# Reshaping a nanobody's interface with alkylmercury lyase

The target is alkylmercury lyase from Actinomycetes.

Target sequence: MKVELLHIVGCPNTDVAEANARAALDALGFRAVPVELVTIRTEAEAVSTRFGGSPTILVDGVDLFPTAPVRSLACRVYATRNGFAGAPTQEQIEAALRGASR

Starting nanobody, numbered sequentially along the chain: EVQLVESGGRLVRTGGSLRLSCAASGRTSSIIIVGWFRQAPGKEREVVAAIYLNSDNTWHADFVKGRFTISRDNAKNTVYLQMNSLKPEDTAVYYCAAVRGDSPGSFEIYWGQGTQVTVSS

Backbone model:
Amino acid sequence: MKVELLHIVGCPNTDVAEANARAALDALGFRAVPVELVTIRTEAEAVSTRFGGSPTILVDGVDLFPTAPVRSLACRVYATRNGFAGAPTQEQIEAALRGASR
Amino acid sequence: EVQLVESGGRLVRTGGSLRLSCAASGRTSSIIIVGWFRQAPGKEREVVAAIYLNSDNTWHADFVKGRFTISRDNAKNTVYLQMNSLKPEDTAVYYCAAVRGDSPGSFEIYWGQGTQVTVSS
Repeated sequence: MKVELLHIVGCPNTDVAEANARAALDALGFRAVPVELVTIRTEAEAVSTRFGGSPTILVDGVDLFPTAPVRSLACRVYATRNGFAGAPTQEQIEAALRGASR
Repeated sequence: EVQLVESGGRLVRTGGSLRLSCAASGRTSSIIIVGWFRQAPGKEREVVAAIYLNSDNTWHADFVKGRFTISRDNAKNTVYLQMNSLKPEDTAVYYCAAVRGDSPGSFEIYWGQGTQVTVSS
């Protein structure tokens, strides 16, 4: 299993998304699986990846929270238990990982 | 500026069905996501479901999966929440909310006034 966190330079949500993804992986017993940060610096890079806005979490190259591709260097919005936020919660990532592993 | 108007909330019995509507007007072309939220008395507002307008991808909270379905009608700028198998714990004021994301790094959230759903035993 390969976990990538796609983000743009200066994104205020990158650290929270990374922490939440790390905590979710640990809670599910994937302590050896790293969260690999991938910086998206150009629109060409956004198009060539499955970037859905910053941050995007890919598991084995597939967006953990599927959305339409975003061709610009833009923030992403997640619907969470606490409302709209710039990053998914740990609990959402855990649930999504359980669904993906089935 | 975006205006949102919810409708369809009413009293229904346990096991019943209801469809809520959220009509959007104003500067709707830059809306990226619409969501349904609910707030029961004495509880915090919680997200129920969301739909991404550029892909029609949807997200549903675990407590409503299999029972509630979010959908939309692009021609009418309207988002729906179909609620089936209603339970008393679904009783709440239901709000729709829309996010405009015109600028990198920021977004604005617009809220409707809410529609009351009451599920009786």

All structures and shifts in binding described here come from computation, not from measurement.

## Along CDR3

The first round replaces Ala97, at the base of the nanobody's CDR3, with Tyr, and this is predicted to diminish binding. Neither version settles into a reliable position on the target, so contacts cannot explain the difference. The starting design remains the current lead.

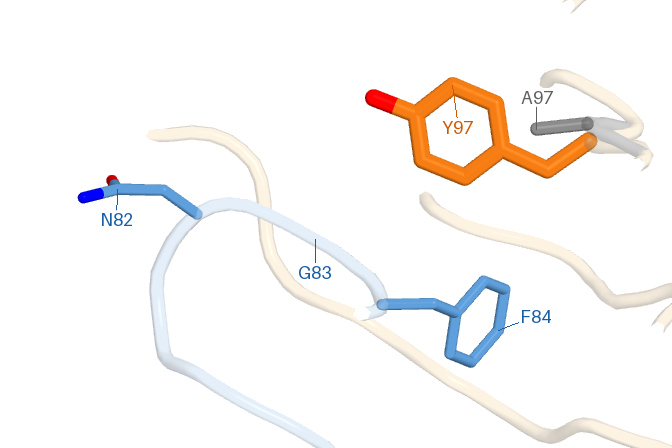
Ala97 to Tyr near target Asn82, Gly83 and Phe84, with the old binder laid onto the new pose, the old side chain gray, the new one orange and target residues blue. These views use one predicted model apiece and draw its polar contacts as dashes; the discussion ignores those that don't recur across predictions.

Changing Gly101 to Gln is predicted to boost binding. The nanobody now has a credible placement, in which Gln101 hydrogen bonds to the backbone of target Cys75. Glycine has no side chain to offer, so the new amide may help locate the loop. This variant becomes the current lead.

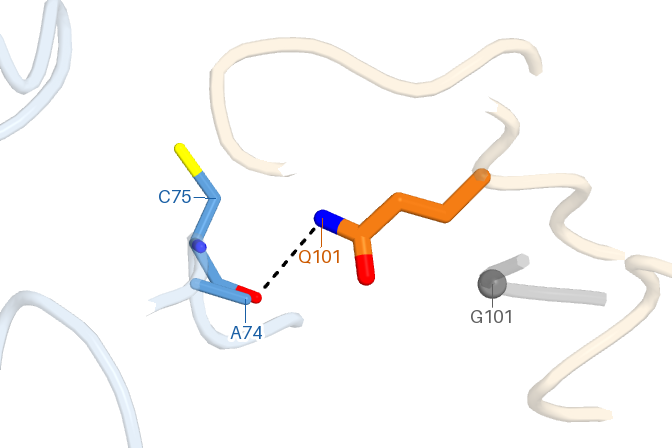
Gly101 to Gln beside target Ala74 and Cys75.

With Pro104 to Arg, predicted binding diminishes sharply. The proline rests against target Ala74, and its backbone hydrogen bonds to that of target Cys75. With arginine, the complex can no longer be modelled with confidence. Proline's ring restricts the backbone and may hold the loop in a shape that suits this site, so it stays.

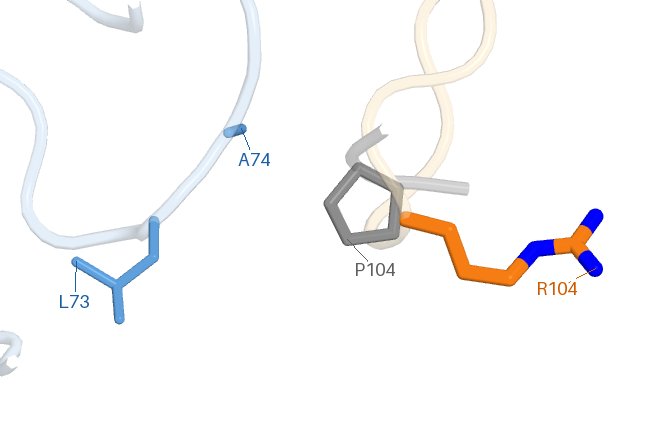
Pro104 to Arg beside target Leu73 and Ala74.

The next replacement, Ile109 to Asn, is expected to diminish binding. Both side chains lie against target Phe84, and asparagine adds a hydrogen bond to its backbone. The framework contacts also shift: nanobody Glu44 gains a salt bridge with target Arg81, while nanobody Phe37 loses touch with target Asn82. The new polar links apparently do not make up for removing a hydrophobic partner from an aromatic ring, and Ile109 is kept.

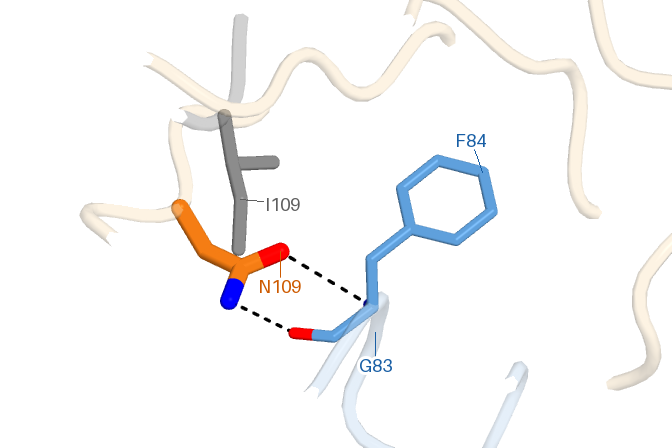
Ile109 to Asn next to target Gly83 and Phe84.

## The CDR1 and CDR2 side

Ile33 to Leu, in CDR1, leaves predicted binding essentially unchanged. Either residue sits against target Val77 and Phe84, as might be expected of two hydrocarbon side chains that differ only in where they branch. The current lead retains isoleucine.

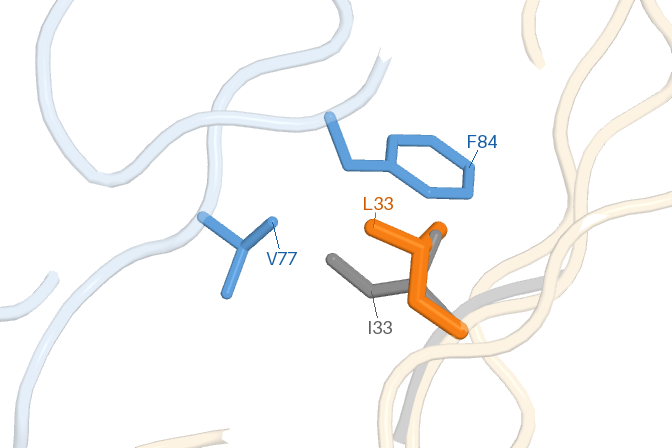
Ile33 to Leu with target Val77 and Phe84.

At the same position, Ile33 to Phe is predicted to diminish binding greatly. Where isoleucine fits against target Val77 and Phe84, the variant has no dependable placement from which to read contacts. Phenylalanine is also hydrophobic, so its larger, flat ring is the likely difficulty. The replacement is dropped.

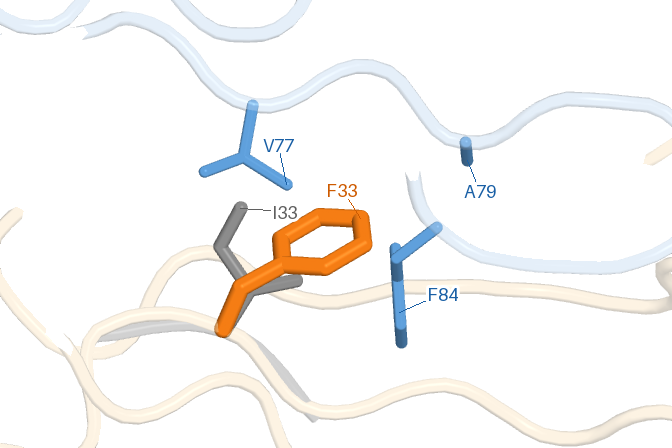
Ile33 to Phe, with the variant laid onto the earlier design's pose, near target Val77, Ala79 and Phe84.

In CDR2, Tyr52 to Asp diminishes modelled binding. Tyrosine leans on target Ala68, whereas the shorter aspartate only grazes target Ala68 and Pro69. A hydrogen bond from the backbone of nanobody Arg45 to target Asn82 also disappears. Trading a broad ring for a small charged group probably suits these nonpolar neighbours poorly, and Tyr52 stays.

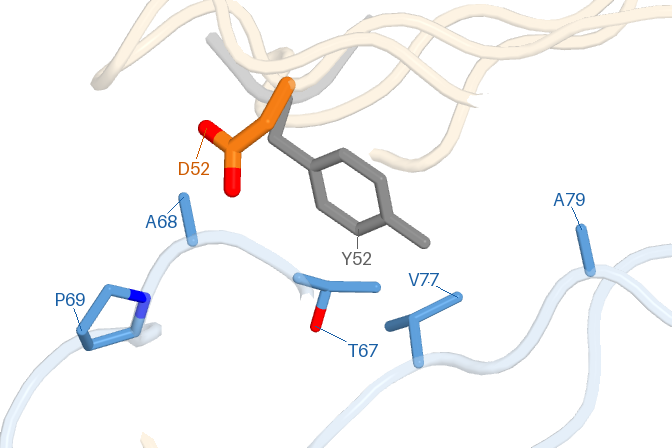
Tyr52 to Asp among target Thr67, Ala68, Pro69, Val77 and Ala79.

## Across the three loops

Val99 to Ala, in CDR3, is predicted to boost binding. Valine touches target Val77 and Phe84, while alanine keeps only Val77. Around it, however, nanobody Ile32 now meets target Val77, and nanobody Tyr52 gives up target Ala68 for a hydrogen bond to the Val77 backbone. A smaller side chain may let the neighbouring loops settle closer. Ala99 joins Gln101 in the current lead.

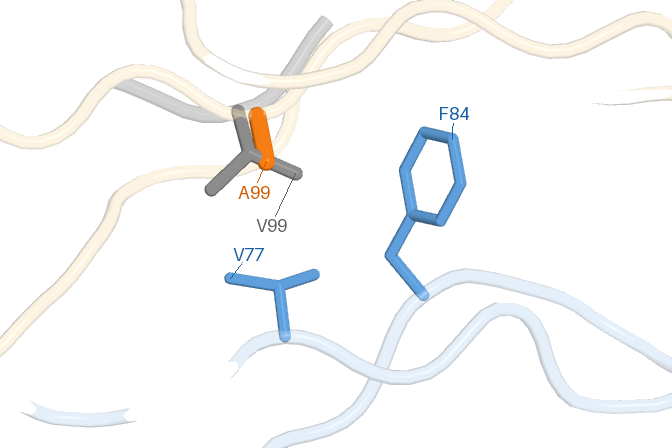
Val99 to Ala facing target Val77 and Phe84.

The next round combines Ile32 to Val, Val34 to Thr, Asn57 to Glu and Gly105 to Phe, which together boost predicted binding. Gly105 only skims target Pro12 and Cys75, but Phe105 lays its ring against target Ile8 and Gly10. Glu57 turns asparagine's faint contact with target Thr67 and Ala68 into close packing and hydrogen bonds to the Ala68 backbone.

In CDR1, Val32 largely withdraws from target Val77, and position 34 remains at the fringe of target Phe84. Nanobody Tyr52 returns to target Ala68 and loses its bond to Val77. The longer reach at 57 and 105 could explain the gain, but this round isolates none of the replacements. All four are carried forward.

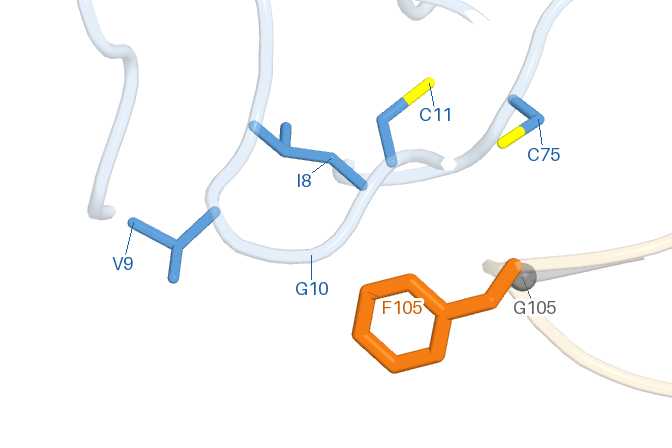
Gly105 to Phe near target Ile8, Val9, Gly10, Cys11 and Cys75.

Another combination brings together Ile33 to His, Pro104 to Arg, Phe105 to Gly and Ile109 to Asn, and it is predicted to diminish binding severely. His33 still meets target Val77 and Phe84, but Arg104 loses proline's hold on target Ala74 and Cys75, and Gly105 no longer covers target Ile8 and Gly10. Asn109 moves its packing from target Phe84 to Gly83 and bonds to the Phe84 backbone. The salt bridge with target Arg81 passes from nanobody Glu46 to Glu44. Lost CDR3 packing is a plausible cause, though the blame cannot be apportioned, and the whole set is discarded.

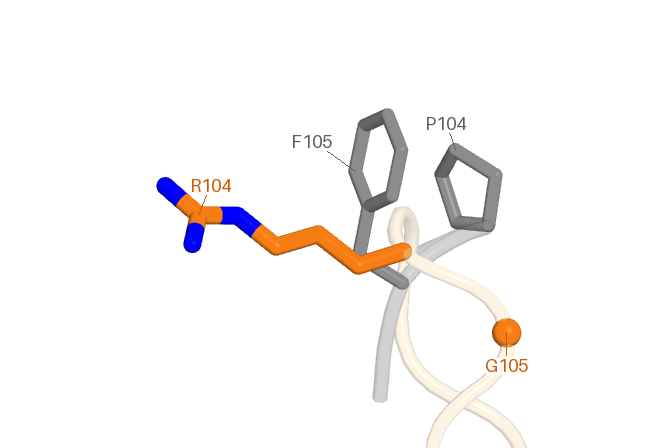
Phe105 to Gly and Pro104 to Arg, with the old binder laid onto the new pose.

Pro104 to Trp, made alone, strongly diminishes computed binding. The main-chain hydrogen bond with target Cys75 survives, but the packing against target Ala74 goes, as does the salt bridge from nanobody Glu46 to target Arg81. Since arginine also fares badly here, proline's compact, constrained shape seems to matter beyond that hydrogen bond. The current lead is unchanged.

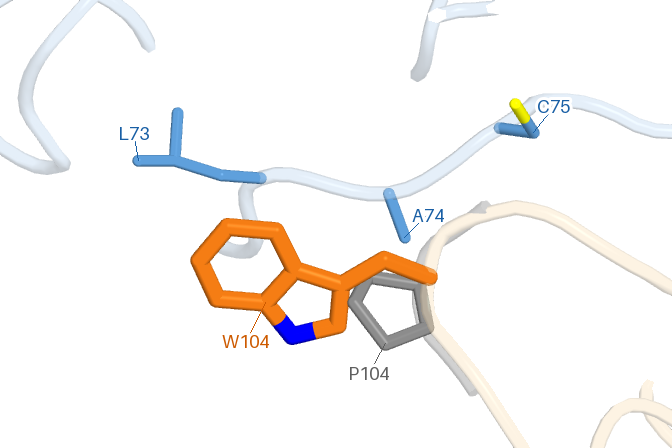
Pro104 to Trp alongside target Leu73, Ala74 and Cys75.

For Glu108 to Ser, the prediction is a boost in binding. Neither residue makes a lasting contact with the target, so there is no direct explanation. Nanobody Ala99 does gain contact with target Phe84, which may reflect a small adjustment of CDR3. Ser108 enters the current lead.

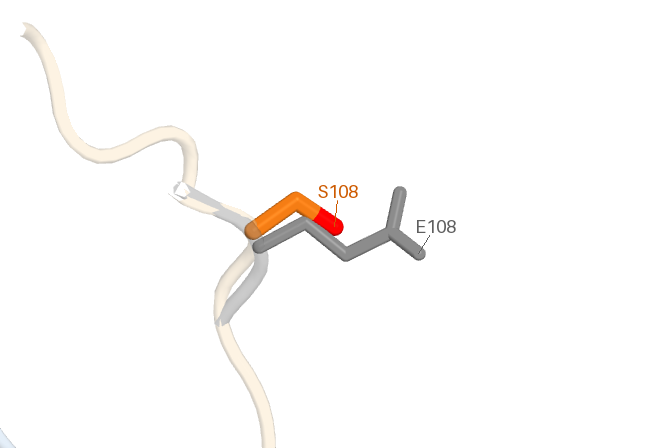
Glu108 to Ser in the nanobody's CDR3.

## Facing target Val77 and Phe84

Ile33 to His, now on its own, is predicted to diminish binding substantially. Histidine keeps the contacts with target Val77 and Phe84 and even adds a hydrogen bond to the Val77 backbone, although nanobody Glu57 stops packing against target Ala68. Burying a polar group may be costly, and the earlier phenylalanine result suggests that rings in general fit poorly here. Ile33 is retained.

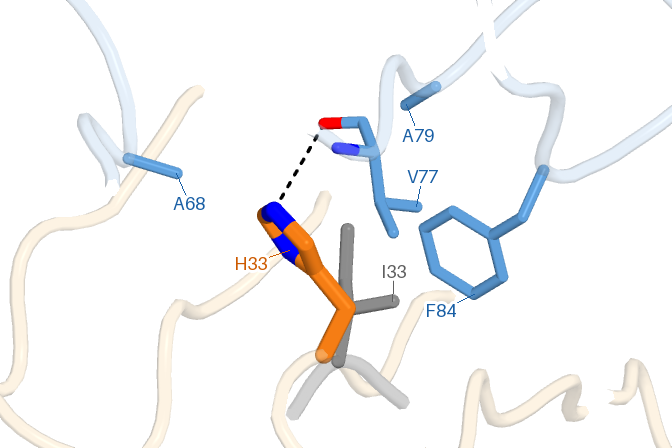
Ile33 to His among target Ala68, Val77, Ala79 and Phe84.

Modelled binding diminishes with Ala97 to Val. Both residues touch target Phe84, so the contacts alone do not reveal why. Tyrosine also loses to alanine at this position, which suggests there is little room beyond a methyl group. The current lead keeps Ala97.

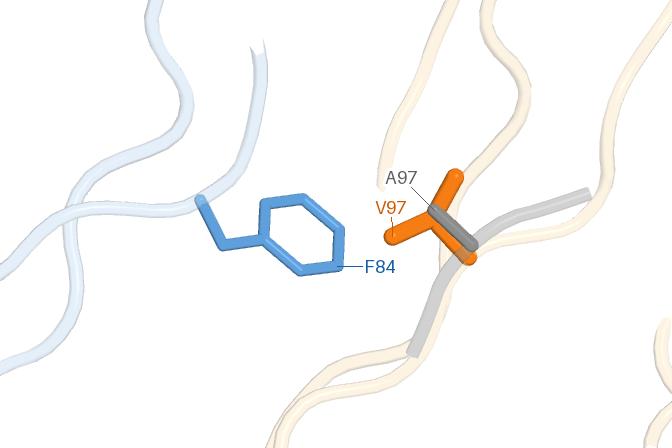
Ala97 to Val beside target Phe84.

## From the rim to the centre

Tyr52 to His is predicted to leave binding about where it is. Tyrosine now lies against target Thr67 and Ala68, and histidine keeps the Ala68 contact. Set beside the aspartate result, this suggests that a ring able to reach Ala68 is enough. Tyrosine remains in the current lead.

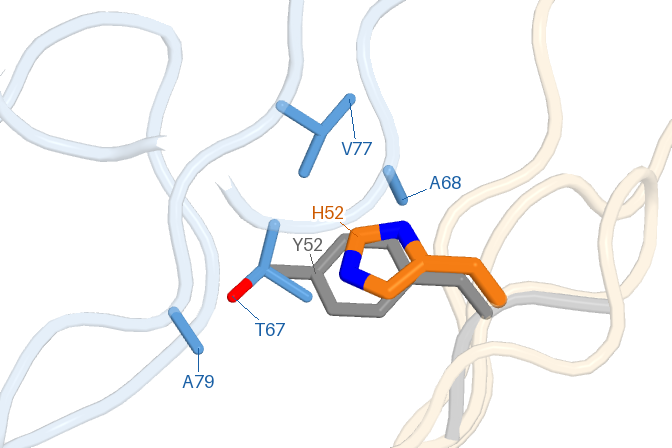
Tyr52 to His near target Thr67, Ala68, Val77 and Ala79.

Changing Phe105 to Tyr makes no appreciable difference to expected binding. Both rings cover target Ile8 and Gly10, so the added hydroxyl appears to be tolerated. The backbone of nanobody Arg45 gains a hydrogen bond to target Asn82 without evident benefit, and Phe105 stays.

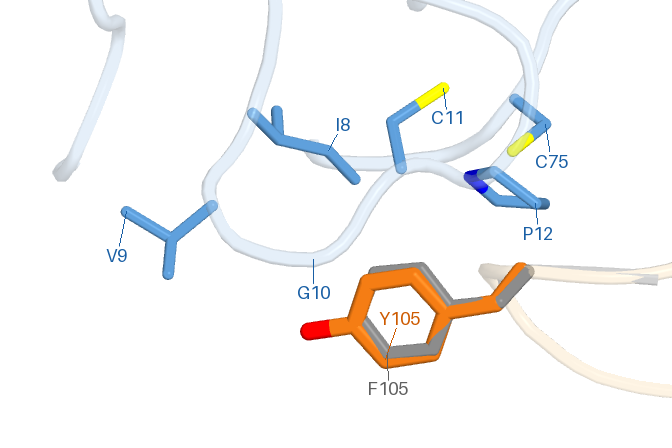
Phe105 to Tyr beside target Ile8 through Pro12 and Cys75.

Ala99 to Tyr is predicted to diminish binding by a wide margin. Tyrosine keeps alanine's contacts with target Val77 and Phe84 and bonds to the Phe84 backbone, while nanobody Phe105 and Phe107 gain packing. The framework, however, loses ground: Phe37 and Arg45 give up contacts with target Asn82, and Val47 loses its main-chain hydrogen bond with target Arg81. The bulky ring may lever the framework away, consistent with alanine also outperforming valine here. Ala99 is kept.

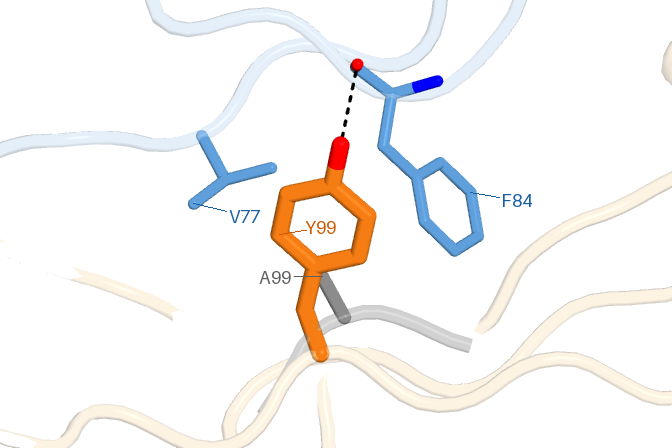
Ala99 to Tyr facing target Val77 and Phe84.

## The interface as a whole

The best design overall carries Ile32 to Val, Val34 to Thr, Asn57 to Glu, Val99 to Ala, Gly101 to Gln, Gly105 to Phe and Glu108 to Ser. It is predicted to bind far better than the starting nanobody, and its interface is modelled with confidence.

Final sequence: EVQLVESGGRLVRTGGSLRLSCAASGRTSSIVITGWFRQAPGKEREVVAAIYLNSDETWHADFVKGRFTISRDNAKNTVYLQMNSLKPEDTAVYYCAAARQDSPFSFSIYWGQGTQVTVSS

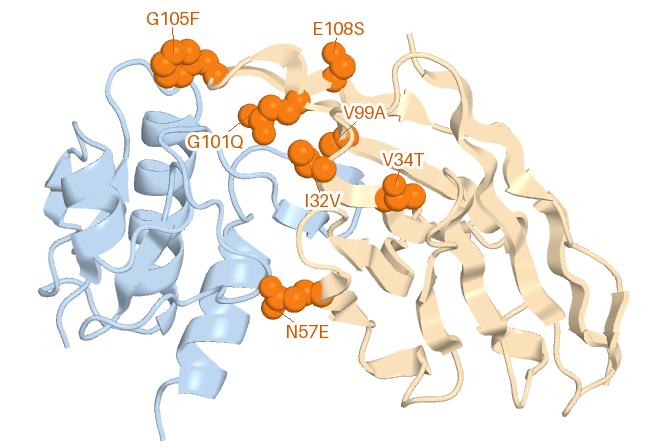
The final complex, with the target pale blue, the nanobody pale orange and the side chains that differ from the start shown as orange spheres.

The predictions favor a closely fitted hydrophobic centre around target Val77 and Phe84. On the nanobody, that means Ile or Leu at 33, small alanines at 97 and 99, and Ile at 109, with Phe107 covering target Val77, Ala85 and Gly86. Framework residues Phe37, Arg45, Val47 and Trp111 hold the target stretch from Thr80 to Phe84, although neither they nor Phe107 are varied here.

Around that centre, the models favor Pro104 against target Ala74 and Cys75, Phe or Tyr at 105 over target Ile8 and Gly10, and Tyr or His at 52 beside target Ala68, which nanobody Glu57 also reaches. The benefit of Glu57 and of a ring at 105 is seen only in combined replacements. Gln101 and Ser108 each boost predicted binding, though neither is among the final interface's steady contacts.

The replacements to avoid, on these predictions, are rings at 33, extra bulk at 97 or 99, large substitutes for Pro104, Asp at 52 and Asn at 109. Several of these add a hydrogen bond and still diminish predicted binding, so at the centre of this site, shape and hydrophobic fit appear to count for more than an extra polar contact.